Interviewer: The target is ribonuclease H from Methylophaga aminisulfidivorans.

Target sequence: MKLRTHRHMTKEIIIHTDGACSGNGTDNAQGGWAAILTNDTKQLCISGGVPDTTNQRMELQAAIEGLKAVKNIDTPITLFTDSMYLINGCSKWLEKWKANDWKLSKGKPVKNVDLWQELDTIQSKLTVTYVWVKGHNGDPMNERADRLATKAIGQPNKRQVHTK

Starting minibinder sequence: DKKELFAFISGLHWMLQELDIKDDGIIEKLFFKYQEVIGDKKEYKKLKKAVKKIAKGFLDEKDYKKLKKVSKKELKENGLEKLYNQ

Designer: All structures and binding outcomes here are computed predictions, not measurements.

Interviewer: Does p.Lys22Glu + p.Phe32Glu in the binder leave predicted binding intact?

Designer: Yes, and it improves it greatly, so this mutant becomes the baseline. Loop residue Lys22 has no steady contact, whereas Glu22 forms a salt bridge with the target's Lys111. In helix 2, Phe32 rests against target Asp82, while Glu32 only grazes Trp132. Extra negative charge plausibly suits this lysine-rich site, though neither change can take the credit alone.

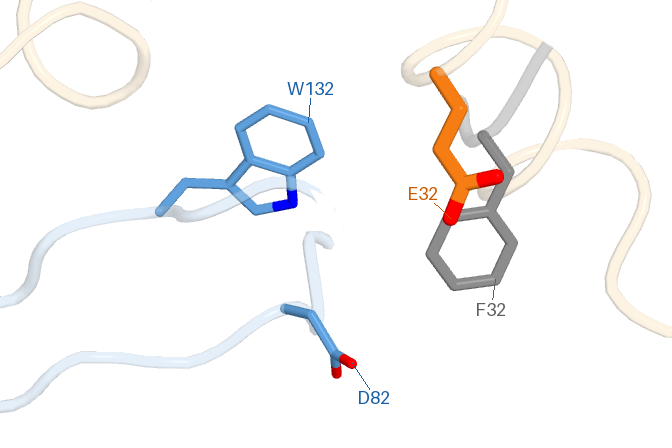
The p.Phe32Glu change with target Asp82 and Trp132, showing the old side chain in gray, the new in orange and target residues in blue. Here and below, any dashes link polar atoms that lie close in one sampled model; the text counts only contacts that most of the models share.

Interviewer: Is p.Leu19Gly + p.Phe31Gln a predicted improvement or a regression?

Designer: A large regression, with no reliable binding mode. In the baseline, Leu19 in helix 1 hardly reaches the target, but Phe31 in helix 2 lies against target Met84. Glycine may weaken the helix, and polar glutamine may be a poor partner for methionine.

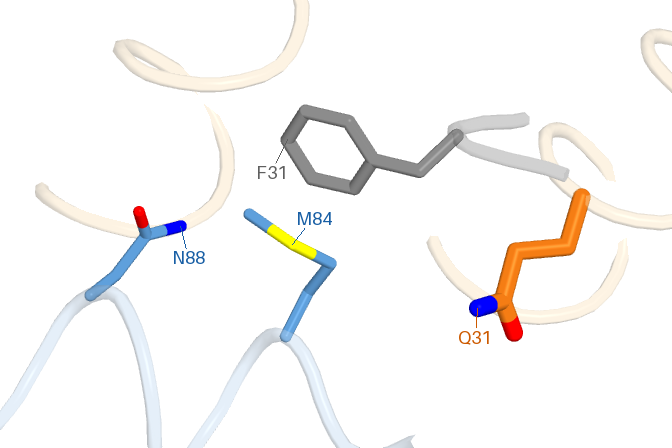
The p.Phe31Gln change, laid onto the baseline pose, with target Met84 and Asn88.

Interviewer: How would you classify p.Glu28Asp: affinity-enhancing, affinity-reducing or neutral?

Designer: Affinity-reducing, in the prediction. Glu28 in helix 2 nestles against the target's Ser83 and Met84 and hydrogen-bonds to the backbone of Met84 and Tyr85. Asp28 only brushes those last two. It keeps the charge but is a carbon shorter, so reach seems to matter.

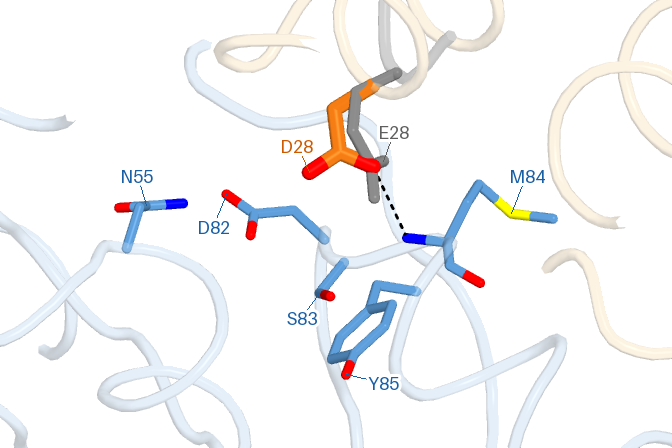
The p.Glu28Asp change with target Ser83, Met84 and Tyr85.

Interviewer: Is p.His13Trp + p.Gln35Arg expected to bind worse than the baseline?

Designer: Yes, far worse. In helix 1, Trp13 keeps the contacts His13 makes with target Met84, Tyr85, Asn88 and Trp93, but loses the hydrogen bond to Asn88, which binder Ser10 picks up. Arg35 in helix 2 meets target Trp132 as Gln35 does. Binder Glu28 also loses its packing and its bond to target Tyr85, perhaps because the larger ring shifts the interface.

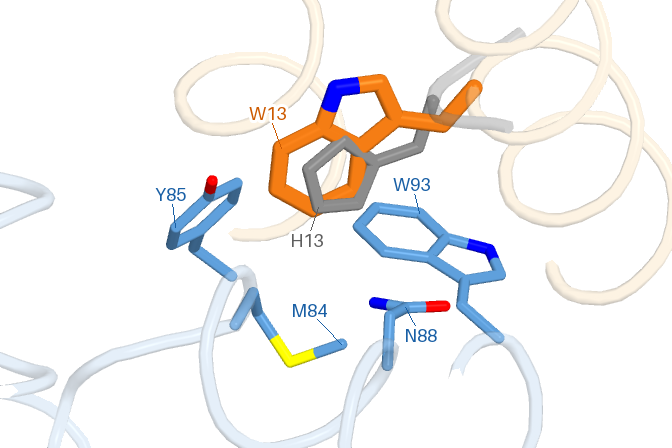
The p.His13Trp change with target Met84, Tyr85, Asn88 and Trp93.

Interviewer: Would p.Asp20Glu be expected to raise or lower binding?

Designer: Lower it, most likely, and sharply. Both versions of this loop residue touch target Leu104 and form a salt bridge with Lys108. However, binder Glu18 loses a backbone hydrogen bond to target Ser105. The longer side chain may nudge that neighbouring stretch out of place.

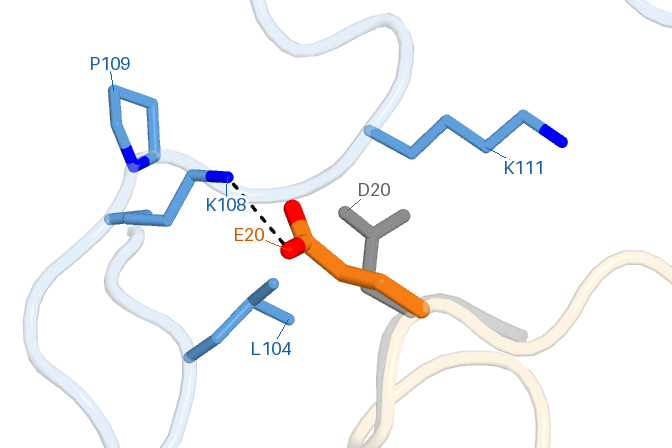
The p.Asp20Glu change with target Leu104 and Lys108.

Interviewer: Would p.Glu77Asp likely compromise the binder's hold?

Designer: Unlikely; the predicted hold stays about the same, and the baseline stands. Glu77 in helix 4 forms a salt bridge with target Lys92, while Asp77 has no lasting contact. That bridge looks dispensable, possibly because binder Glu74 also pairs with Lys92.

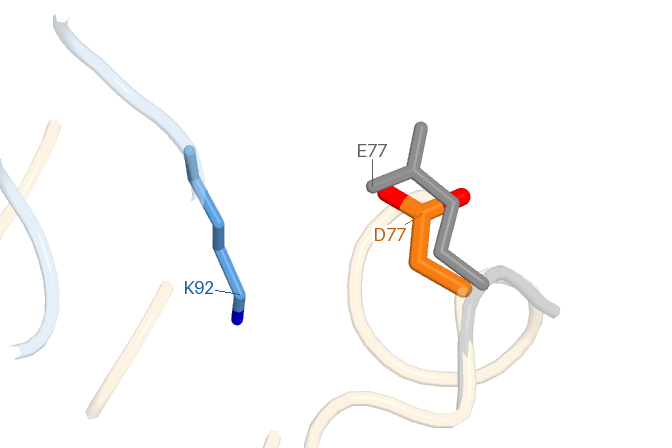
The p.Glu77Asp change with target Lys92.

Interviewer: Does modelled binding survive p.Glu18Arg + p.Glu74Asp?

Designer: No, it is badly impaired, and no convincing complex emerges. In the baseline, Glu18 in helix 1 hydrogen-bonds with target Ser105, and Glu74 in helix 4 bridges to Lys92. Arginine may be repelled by the target's nearby lysines, and aspartate may fall short of Lys92.

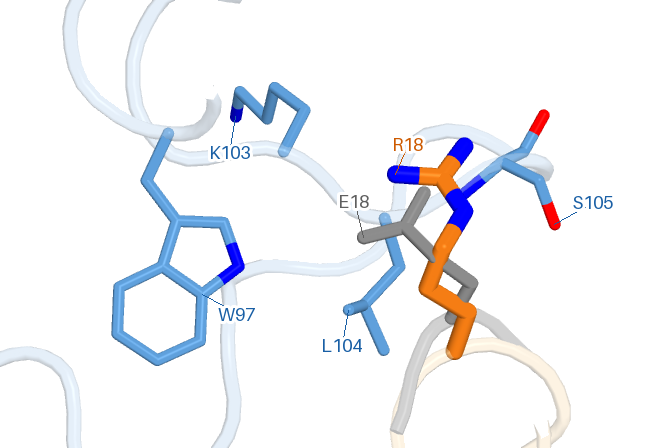
The p.Glu18Arg change with target Lys103, Leu104 and Ser105.

Interviewer: Is p.Glu28His + p.Glu32Lys a step forward or back for predicted binding?

Designer: A long step back. His28 gives up Glu28's bonds to the target backbone and only skims Asp82. Lys32 trades a faint contact with target Trp132 for one with His136. Binder His13 also loses its bond to target Asn88. Lost anchoring and a more positive charge could both contribute.

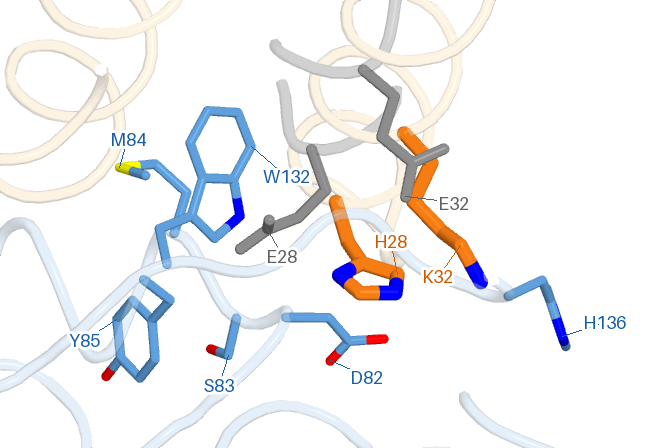
The p.Glu28His + p.Glu32Lys changes with target Asp82, Met84, Tyr85, Trp132 and His136.

Interviewer: Where does p.Glu18Tyr + p.Gly79Asp fall: enhancing, reducing or neutral?

Designer: It is predicted to enhance affinity, and becomes the baseline. Like Glu18, Tyr18 hydrogen-bonds with target Ser105, now including a backbone-to-backbone bond, and it also rests against Leu104 and Ser105. Binder Gln17 gains a hydrogen bond to target Trp97. Position 79 in helix 5 has no steady contact either way. A closer fit to the target's strand could explain the gain, but Asp79 may contribute too.

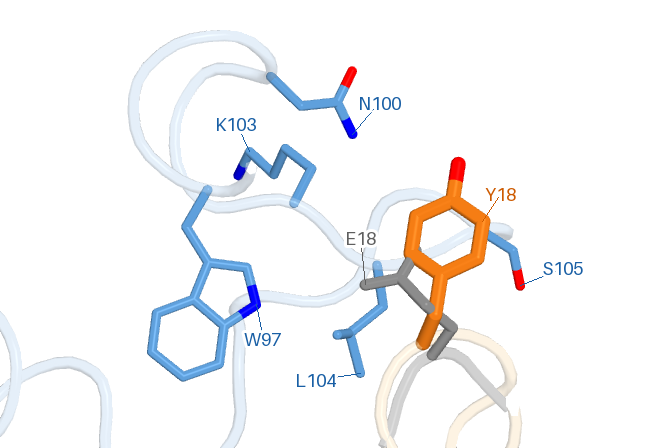
The p.Glu18Tyr change with target Trp97, Leu104 and Ser105.

Interviewer: Is p.Gln17Lys a weaker binder in the prediction?

Designer: Yes, much weaker, with no dependable placement. Gln17 in helix 1 lies against the target's Trp93 and Trp97 and hydrogen-bonds to the latter. Lysine cannot accept a hydrogen bond and would bring a charge into a largely aromatic patch, which may explain the loss.

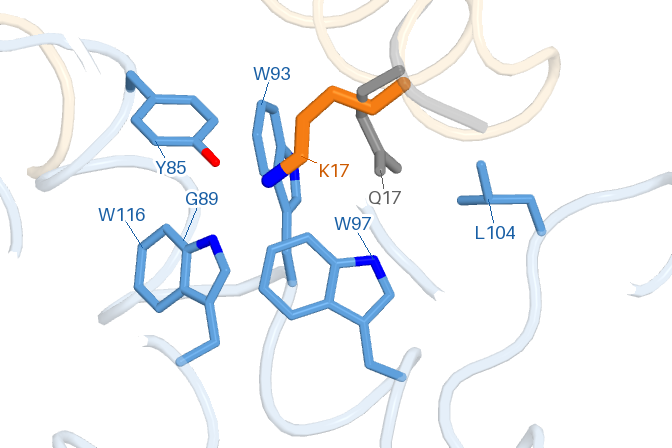
The p.Gln17Lys change, laid onto the baseline pose, with target Trp93 and Trp97.

Interviewer: Should p.Leu19Val + p.Phe31Lys push predicted binding up or down?

Designer: Far down, most likely; again no trustworthy complex appears. Leu19 only grazes target Ser105, while Phe31 covers Met84. Both mutants that replace this ring with a polar side chain fare badly, suggesting that Met84 needs a hydrophobic partner. But both also replace Leu19, which might support the binder's fold.

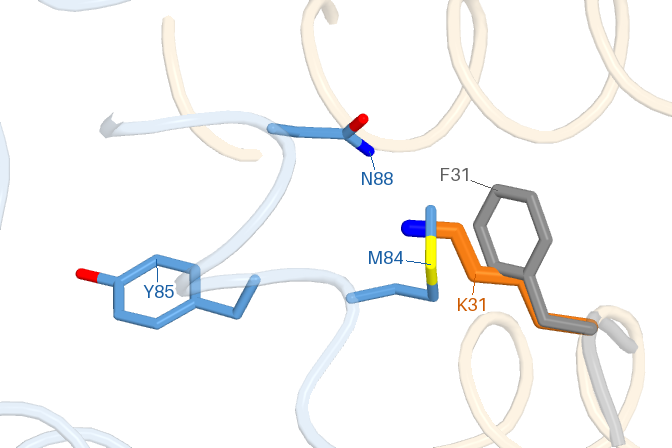
The p.Phe31Lys change, laid onto the baseline pose, with target Met84, Tyr85 and Asn88.

Interviewer: Might p.Glu28Asp + p.Leu80Asn loosen the binder's grip?

Designer: Yes, the prediction is a looser grip. Asp28 again loses the bonds to the backbone of target Met84 and Tyr85. Neither Leu80 nor Asn80, in helix 5, makes steady contact here. The result resembles p.Glu28Asp alone, so the shortened acid is probably enough to explain it.

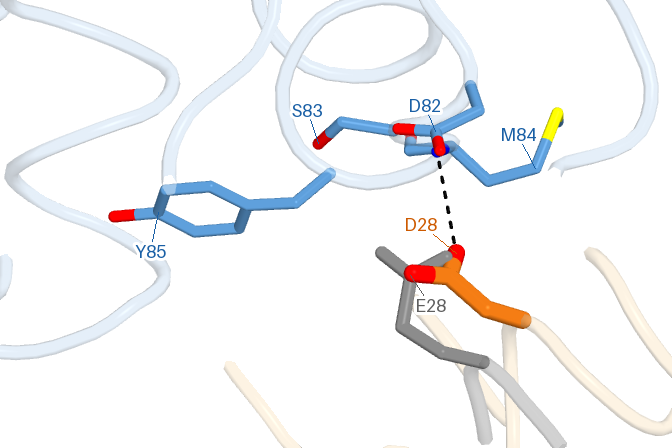
The p.Glu28Asp change with target Asp82, Ser83, Met84 and Tyr85.

Interviewer: Does p.Tyr18Leu preserve predicted binding?

Designer: No, it impairs it severely. Leu18 still touches target Leu104 and Ser105, but the backbone-to-backbone bond with Ser105 disappears. Binder Gln17 loses contact with target Trp97, and binder His13 with Met84. Hydrophobic contact alone seems insufficient at position 18.

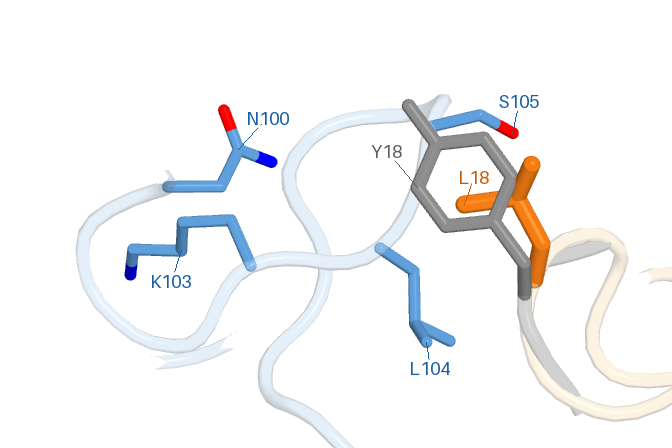
The p.Tyr18Leu change with target Leu104 and Ser105.

Interviewer: Is p.Trp14Met + p.Glu77Tyr an expected gain or loss?

Designer: A heavy loss, leaving no credible binding mode. Trp14 in helix 1 sits against the target's Trp93, Lys96 and Trp97, while Glu77 touches Lys92. I suspect that flexible methionine cannot replace the broad ring, though bulky Tyr77 could also interfere.

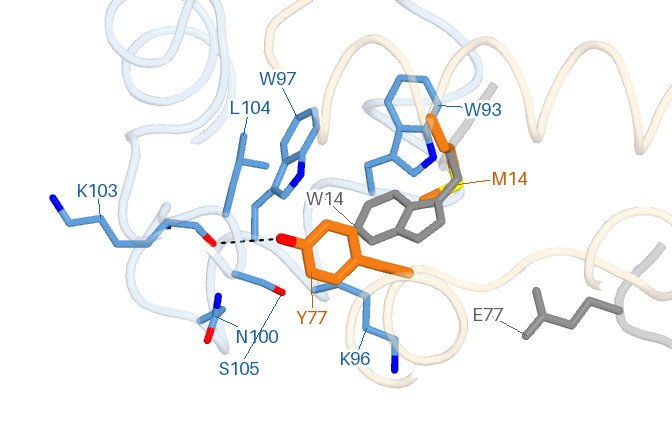
The p.Trp14Met + p.Glu77Tyr mutant with target Trp93, Lys96 and Trp97.

Interviewer: How would you class the effect of p.Ser10Asn on affinity?

Designer: Enhancing, by prediction, and it becomes the baseline. Ser10 in helix 1 has no steady contact, whereas Asn10 hydrogen-bonds to target Asn88, joining binder His13. The longer amide probably spans the gap more easily.

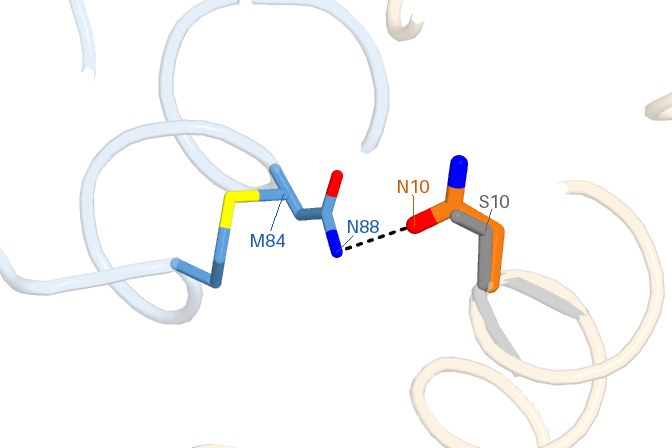
The p.Ser10Asn change with target Met84 and Asn88.

Interviewer: On this baseline, is p.Glu77Asp predicted to bind worse?

Designer: No, they're comparable, and the change is not kept. Glu77 now has no steady contact, and Asp77 only brushes target Lys92. Either acid seems acceptable at this edge.

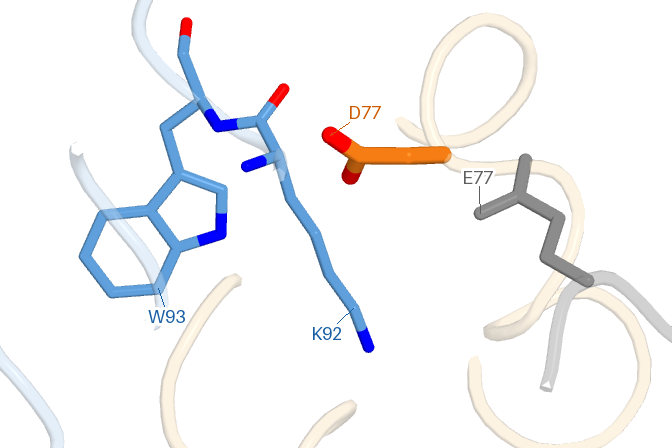
The p.Glu77Asp change with target Lys92 and Trp93, with the old binder laid onto the new pose.

Interviewer: Would you expect p.Tyr18Glu + p.Gly39Asn to strengthen or weaken binding?

Designer: Neither; it would likely stay about level, so the baseline stands. Glu18 keeps contact with target Leu104 and a hydrogen bond to Ser105. The backbone-to-backbone bond goes, as does binder Gln17's bond to target Trp97. Loop position 39 makes no steady contact with either residue in it. So tyrosine looks replaceable here, and losing those bonds cannot by itself explain the leucine result.

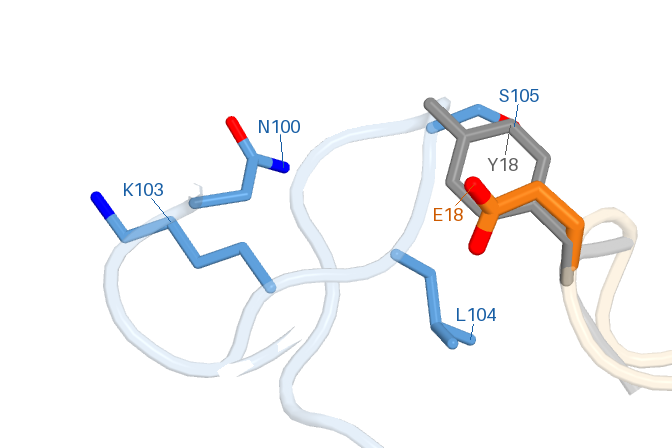
The p.Tyr18Glu change with target Leu104 and Ser105.

Interviewer: Would p.Asn78Pro put the modelled hold at risk?

Designer: Yes, it likely compromises it severely, with no reliable complex predicted. Asn78 sits in a loop without steady target contact, so contacts don't explain this. Proline may distort the turn between helices 4 and 5.

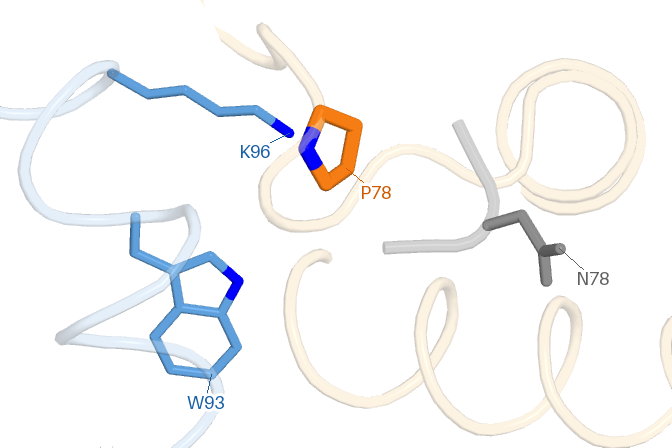
The p.Asn78Pro change, laid onto the baseline pose, with target Trp93 and Lys96.

Interviewer: Which design comes out best overall?

Designer: The one carrying p.Ser10Asn + p.Glu18Tyr + p.Lys22Glu + p.Phe32Glu + p.Gly79Asp. It is predicted to bind far better than the start, through a confidently modelled interface.

Its sequence is: DKKELFAFINGLHWMLQYLDIEDDGIIEKLFEKYQEVIGDKKEYKKLKKAVKKIAKGFLDEKDYKKLKKVSKKELKENDLEKLYNQ

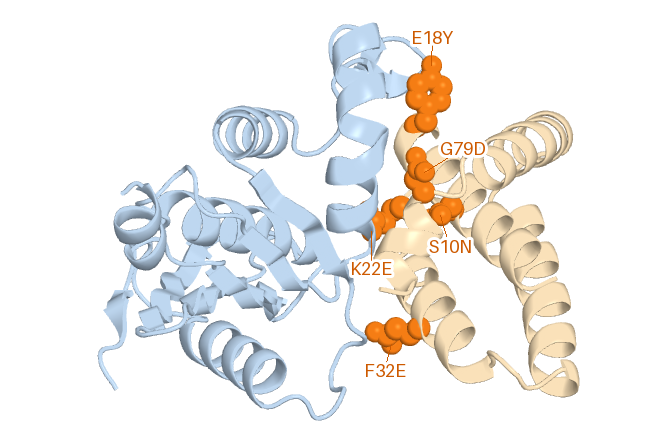
The whole final complex, with the target pale blue, the binder pale orange and side chains that differ from the start as orange spheres.

Interviewer: What does this target want from a binder?

Designer: The predictions favor a helix with Asn10 and His13 hydrogen-bonding to target Asn88, and Trp14 and Gln17 against target Trp93 and Trp97. Binder position 18 meets target Leu104 and Ser105, and does well as tyrosine or glutamate. Beside target Met84, they favor the binder's Phe31 and a full-length Glu28 that reaches the backbone.

Around that core, the binder's acids meet the target's lysines: Asp20 with Lys108, Glu22 with Lys111, Glu36 with Lys134 and Glu74 with Lys92. Length matters at binder positions 20 and 28, while 77 takes either acid.

The predictions argue against lysine at 17, leucine at 18 and proline at 78. They also discourage added positive charge elsewhere, a larger ring at 13 and removing the rings at 14 or 31, although those lessons rest on paired changes.